# Nanobody substitutions against translation initiation factor 2 subunit beta

The target is translation initiation factor 2 subunit beta from the TACK group of archaea.

Target sequence: MVDDYISLLERIKDNLRSEGSGRVSRLEIPSPDIVWVGNRTIIRNFRQIADVIGRDPQRMAVFMGKELATSANLDQEFRLILLGRKDRESIERVIQRYFKEYVICPVCGSPDTKLVKERKVTFLVCEACGARSPVREVK

Starting nanobody, numbered sequentially rather than by an antibody scheme: EVQLVESGGGLVQAGESLRLSCAASGSIENALQAGWYRQPPGKQREGVAAIHIFGIIVYAESVKGRFAISKANAKNTVYLQMNSLRPEDTAVYYCKVARGSKRYWGQGTQVTVSS

All structures and binding effects here are computational predictions, not experimental measurements.

## Variant 1: V58L

V58, in the nanobody's CDR2 loop, rests against target I104, and leucine lengthens it by a carbon. Predicted affinity decreases. The variant cannot be placed reliably on the target, so no contacts explain the loss. Leucine may fit poorly among these particular neighbours. The starting design remains the running best.

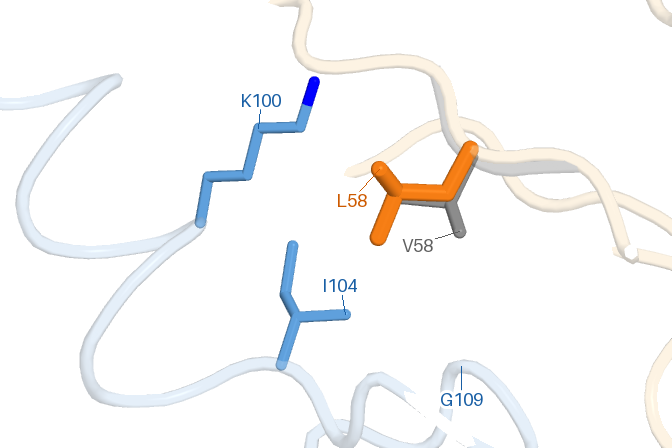
V58L overlaid on the earlier pose, with the old side chain in gray, the new one in orange and target K100, I104 and G109 in blue. The close-ups each come from a single predicted structure, whose polar contacts are dashed; only those that persist from model to model count as bonds in the text.

## Variant 2: H52Y and F54Y

Both substitutions put tyrosine into CDR2. H52 touches target I104 and P111 and hydrogen bonds to the G109 backbone, while binder F54 lies against I95 and Q96 on a target helix. Predicted affinity decreases sharply, and the pair is dropped. No dependable binding geometry emerges, and the loss cannot be assigned to either tyrosine.

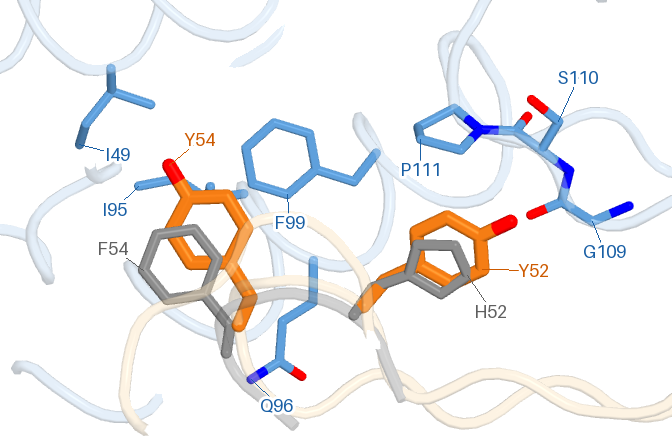
H52Y and F54Y on the earlier pose, with target I95, Q96, F99, G109 and P111.

## Variant 3: F54L

Leucine replaces the CDR2 phenyl ring that meets target I95 and Q96. The result is a large decrease in predicted affinity. The new contacts are uncertain, but since leucine is also nonpolar, the site probably depends on the ring's size or flat shape.

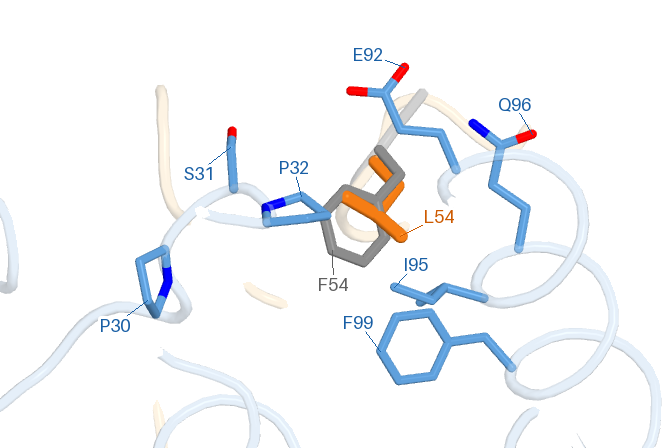
F54L on the earlier pose, near target P32, E92, I95 and Q96.

## Variant 4: H52Y and R103E

Tyrosine replaces H52 beside target I104, G109 and P111, while glutamate reverses the charge of CDR3 residue R103, which forms a salt bridge with target D112. Predicted affinity decreases steeply. The complex is too uncertain to read, though repulsion between the new glutamate and the target aspartate is a plausible contributor.

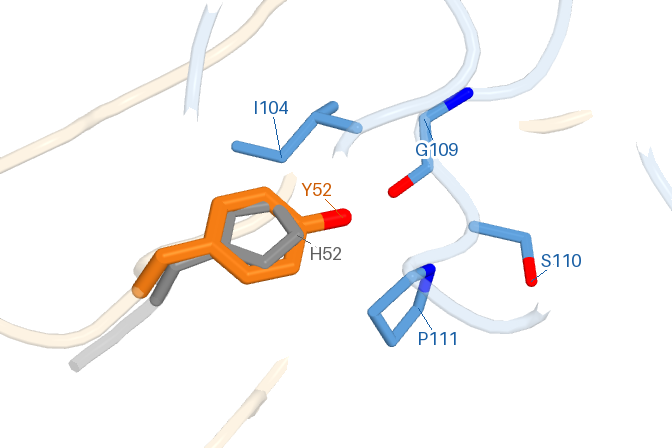
H52Y on the earlier pose, beside target I104, G109, S110 and P111.

## Variant 5: F54M and R99H

Flexible methionine replaces the F54 ring at target I95 and Q96, and histidine replaces CDR3 residue R99, the salt-bridge partner of target E28. Together they bring a large decrease in predicted affinity, leaving the starting design as the running best. No reliable pose is available. Losing the ring could matter, as could offering E28 a shorter, mostly neutral partner.

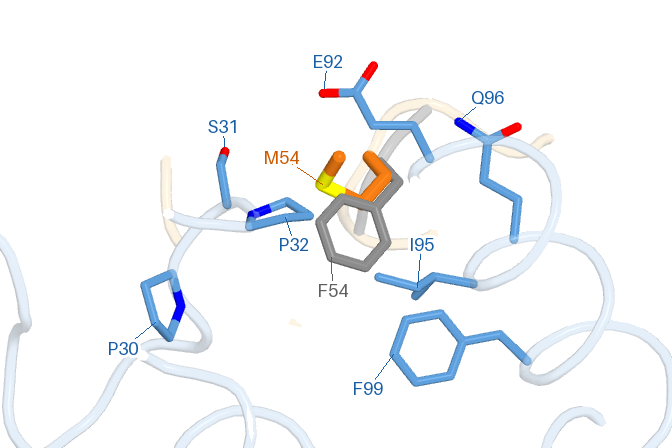
F54M on the earlier pose, among target P32, I95, Q96 and F99.

## Variant 6: H52Y and S101R

H52Y, at the contact with target I104, G109 and P111, is paired with an arginine in place of CDR3 residue S101, which has no lasting contact with the target. Predicted affinity increases, and this variant becomes the running best.

Y52 keeps the hydrogen bond to the target's G109 backbone and lies against F99, I104 and G109. The nanobody shifts: its framework Y37 gains a hydrogen bond to the target's C108 backbone, and its K96 loses a salt bridge with target D112. R101 finds no steady partner. Tyrosine seems suited to a nonpolar patch edged by exposed backbone, but H52Y also appears in two losing variants, and neither substitution can take sole credit.

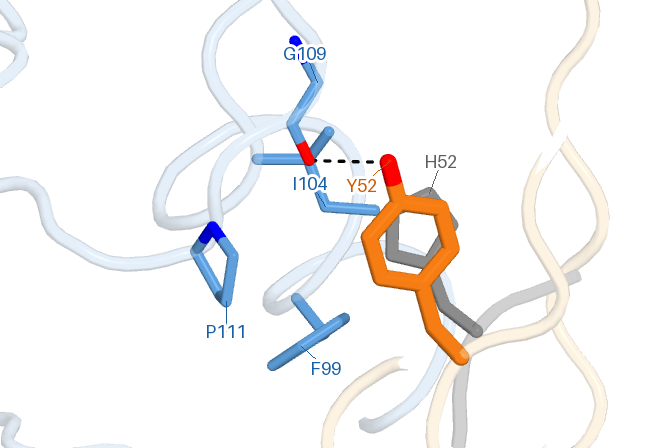
H52Y with target F99, I104, G109 and P111.

## Variant 7: A98F

A98, a small CDR3 residue with no persistent target contact, becomes phenylalanine. Predicted affinity increases strongly, so A98F joins H52Y and S101R in the running best.

The new ring settles against P111 and D112 in a target loop. As the pose adjusts, binder Y52 reaches target P111, binder I56 reaches target K100, and binder K96 hydrogen bonds to target S110. Aromatic rings pair well with proline, and this one probably covers surface that alanine leaves open.

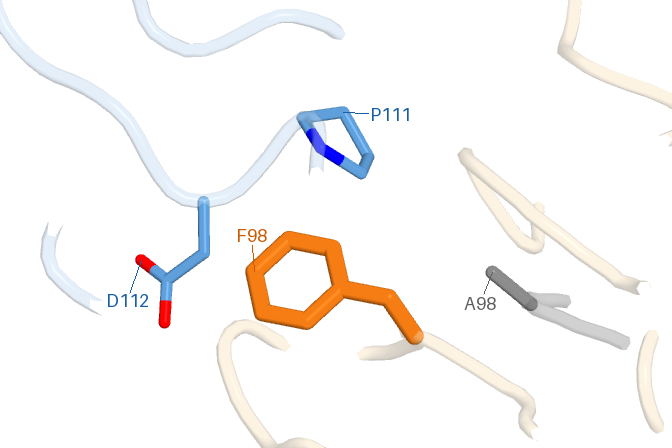
A98F with target P111 and D112.

## Variant 8: R101V and R103T

Two CDR3 arginines give way to short, branched residues. In the running best, R101 now hydrogen bonds to the backbone of target V52, while R103 forms a salt bridge with target D112 and touches A128. Predicted affinity decreases greatly, and both arginines stay. The variant's placement is unclear, but valine and threonine probably lack the reach and charge for those interactions.

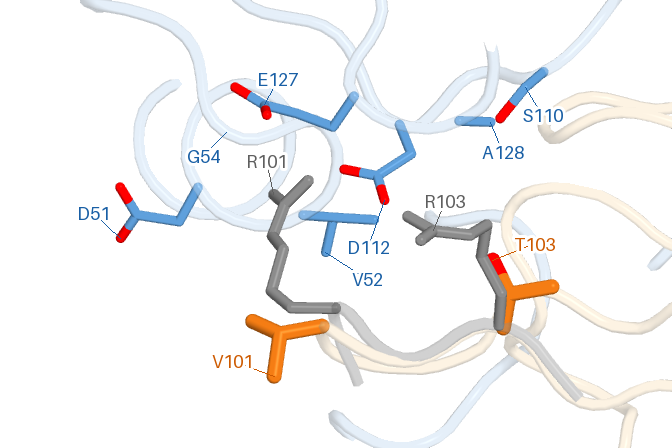
R101V and R103T on the earlier pose, with target V52, D112, E127 and A128.

## Variant 9: F54Y

This substitution adds a hydroxyl to binder F54, which now sits among target I49, I53, I95 and F99 and hydrogen bonds through its backbone to Q96. Predicted affinity decreases, so phenylalanine is retained.

Y54 keeps the interactions with target I49, I95 and Q96, and it touches P30 and hydrogen bonds to its backbone. Contact with target I53 and F99 disappears. The added hydrogen bond apparently does not repay a poorer fit in this hydrophobic patch.

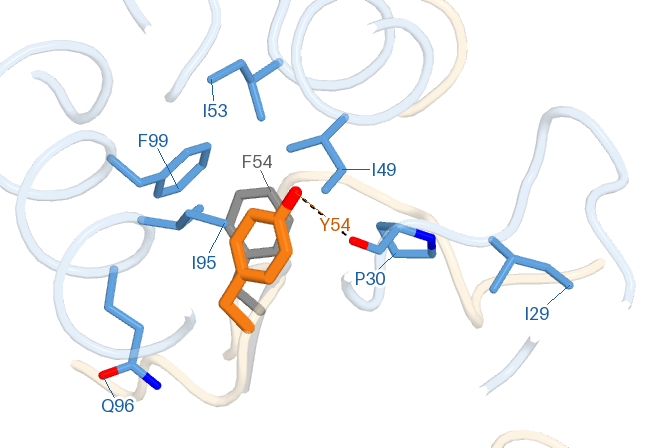
F54Y with target P30, I49, I53, I95, Q96 and F99.

## Variant 10: R101G

Glycine removes the CDR3 arginine side chain that reaches toward the backbone of target V52. On its own, this substitution decreases predicted affinity sharply and is discarded. With no trustworthy pose, the cause remains an inference: the hydrogen bond may be lost, or the loop may loosen. The result agrees with variant 8 in favoring arginine here.

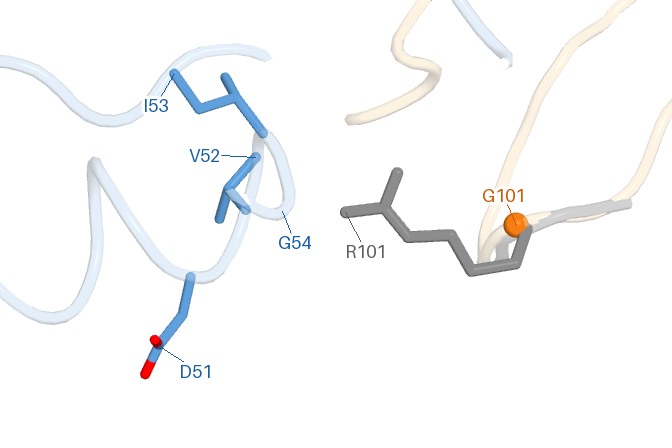
R101G on the earlier pose, near target D51, V52, I53 and G54.

## Variant 11: Y52F and I56Y

In CDR2, Y52 touches target F99, I104, G109 and P111 and hydrogen bonds to the G109 backbone; phenylalanine removes its hydroxyl. Binder I56, against target Q96, F99 and K100, becomes a bulkier tyrosine. A large decrease in predicted affinity follows, and the running best stands.

F52 keeps the nonpolar neighbours but loses target G109, and Y56 trades target F99 for I104. In the shifted pose, binder Q33 also loses its hydrogen bond to G109, and binder F54 moves from target I49 and I53 toward P32 and Q96. Weaker anchoring to the G109 backbone is a likely cost, though the added bulk at position 56 may contribute.

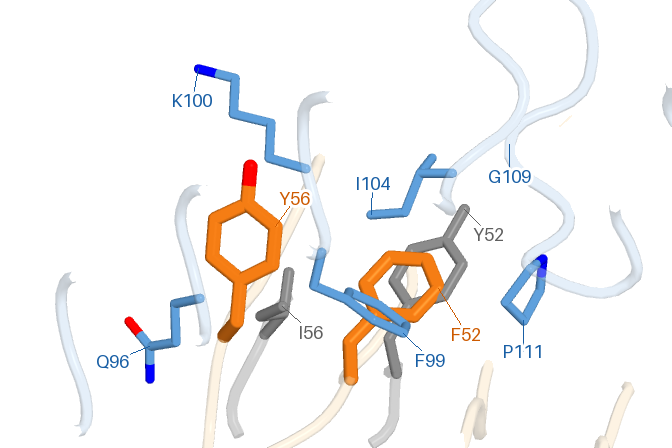
Y52F and I56Y with target Q96, F99, K100, I104, G109 and P111.

## Variant 12: N30F and F54G

CDR1 residue N30, which touches target R26, gains a ring, while F54 loses the ring that meets target I49, I53, I95 and F99. Predicted affinity decreases heavily, and neither substitution is kept. The binding mode is unresolved. Vacating the hydrophobic patch could explain the loss, while the effect of N30F itself is unknown.

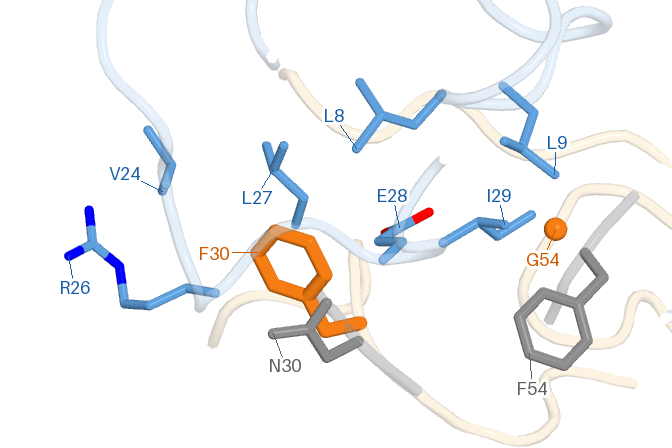
N30F and F54G on the earlier pose, with target R26, L27, E28 and I29.

## Variant 13: E29D and F54R

CDR1 residue E29, which only grazes target R26 and L27, shortens to aspartate. Arginine replaces F54 among target I49, I53, I95 and F99. The pair decreases predicted affinity by a wide margin and is set aside. No clear pose shows why, but burying a charge among nonpolar side chains would probably be costly.

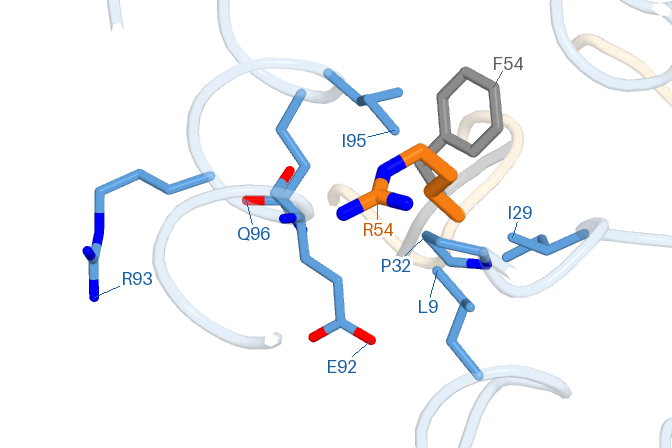
F54R on the earlier pose, near target I29, P32, E92, I95 and Q96.

## Variant 14: I53L and R103Q

Leucine changes the branching of the binder's CDR2 residue I53, which touches target P30, V52 and F99. Glutamine neutralizes R103, the partner of target D112 and A128. Predicted affinity decreases, leaving the running best unchanged.

L53 retains only target P30, Q103 has no stable partner, and binder K96 loses its hydrogen bond to target S110. Both reduced nonpolar contact and the missing salt bridge may contribute.

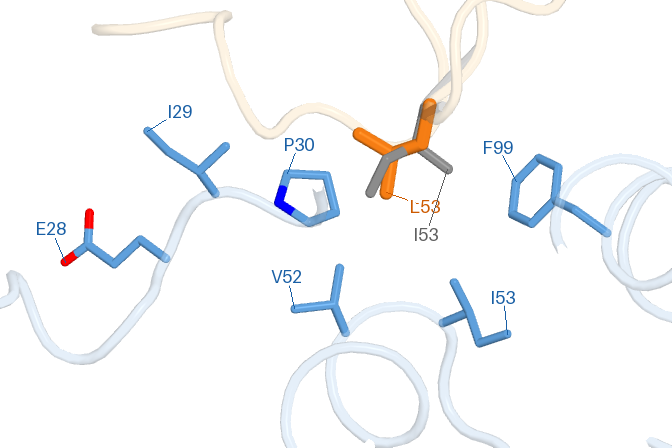
I53L with target I29, P30, V52 and F99.

## Variant 15: I53L and F54Y

Adjacent CDR2 residues change together: I53, against target P30, V52 and F99, and F54, against target I49, I53, I95 and F99. The decrease in predicted affinity is large, and the variant is dropped.

The pose shifts, leaving L53 with only target P30. Y54 hydrogen bonds to that residue's backbone and touches target P30, I95 and Q96, while binder Y52 loses target P111. Because the loss exceeds that of F54Y alone, I53L appears to add a penalty here, perhaps because neither position now covers target F99.

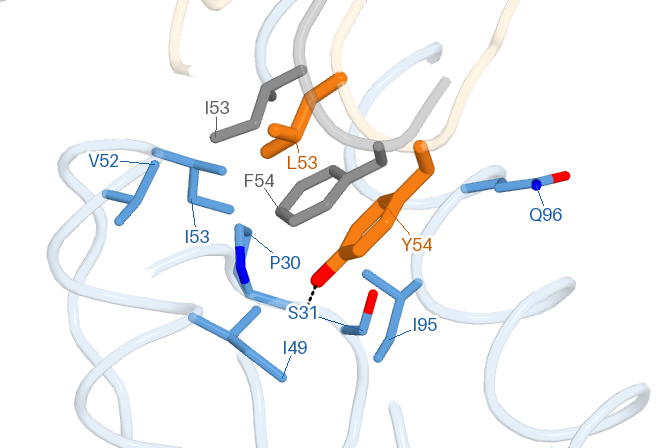
I53L and F54Y with target P30, I49, V52, I53, I95 and Q96.

## Variant 16: G55V

G55 in CDR2 makes no sustained contact with the target, and valine gives it a branched side chain. Predicted affinity decreases sharply, so glycine stays. Contacts offer no explanation, and the variant's orientation is uncertain. Glycine may permit a backbone turn that positions binder I53 and F54 and that valine cannot easily adopt.

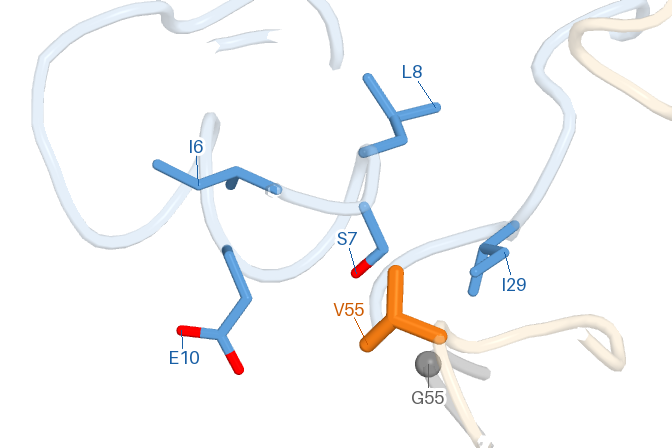
G55V on the earlier pose, with target I6, S7, L8, E10 and I29.

## Variant 17: I56M and V58L

Methionine replaces CDR2 residue I56, which lies against target Q96, F99 and K100. Leucine replaces V58, which has no steady target contact in the running best. Predicted affinity increases greatly, and both substitutions are carried forward.

M56 touches target Q96 and K100, and L58 also reaches K100. The nanobody shifts so that its I53 meets target I95 and Q96 and hydrogen bonds through its backbone to Q96. Binder Y52 gives up close packing with target G109 and P111, and binder F54 leaves target I49.

The longer side chains may suit the aliphatic stems of target Q96 and K100. V58L alone lowers predicted affinity in the starting design, so either its effect depends on the changed surroundings or I56M outweighs it.

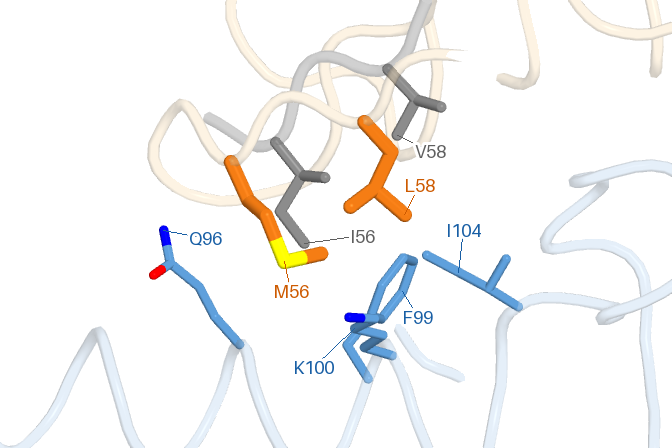
I56M and V58L with target Q96, F99, K100 and I104.

## Combined design: H52Y, I56M, V58L, A98F and S101R

Variant 17 is the best design overall, with a large increase in predicted affinity over the start and a confidently modelled interface.

Final sequence: EVQLVESGGGLVQAGESLRLSCAASGSIENALQAGWYRQPPGKQREGVAAIYIFGMILYAESVKGRFAISKANAKNTVYLQMNSLRPEDTAVYYCKVFRGRKRYWGQGTQVTVSS

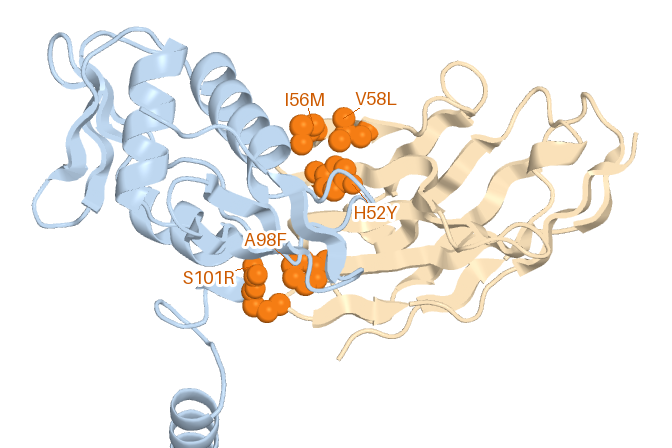
The whole final complex, with the target in pale blue, the binder in pale orange and side chains that differ from the start as orange spheres.

## What the predictions favor for this target

The predictions favor a largely hydrophobic CDR2 against the target helix bearing I95, Q96, F99 and K100. Binder I53 and F54 cover target I29 and I95 and hydrogen bond through their backbones to Q96. Phenylalanine is preferred at 54, where every variant carrying a replacement loses predicted affinity. Isoleucine at 53, glycine at 55 and the M56 and L58 pair complete this surface.

The target loop from C108 to D112 appears to suit aromatic rings combined with hydrogen-bond donors. Binder F98 covers target P111 and D112 and is the only gain isolated by a single substitution. Binder Y52 and Q33 bond to the target's G109 backbone, binder Y37 to its C108 backbone, and binder K96 to its S110.

In CDR3, the predictions favor long, positive side chains: R99 for target E28, R101 for the target's V52 backbone and R103 for target D112. Only R101 is tested alone, so the case for the others is less direct.

The predictions argue against shrinking position 54 or making it polar, putting valine at 55, removing the Y52 hydroxyl while enlarging position 56, and shortening, neutralizing or reversing the charge of the CDR3 arginines.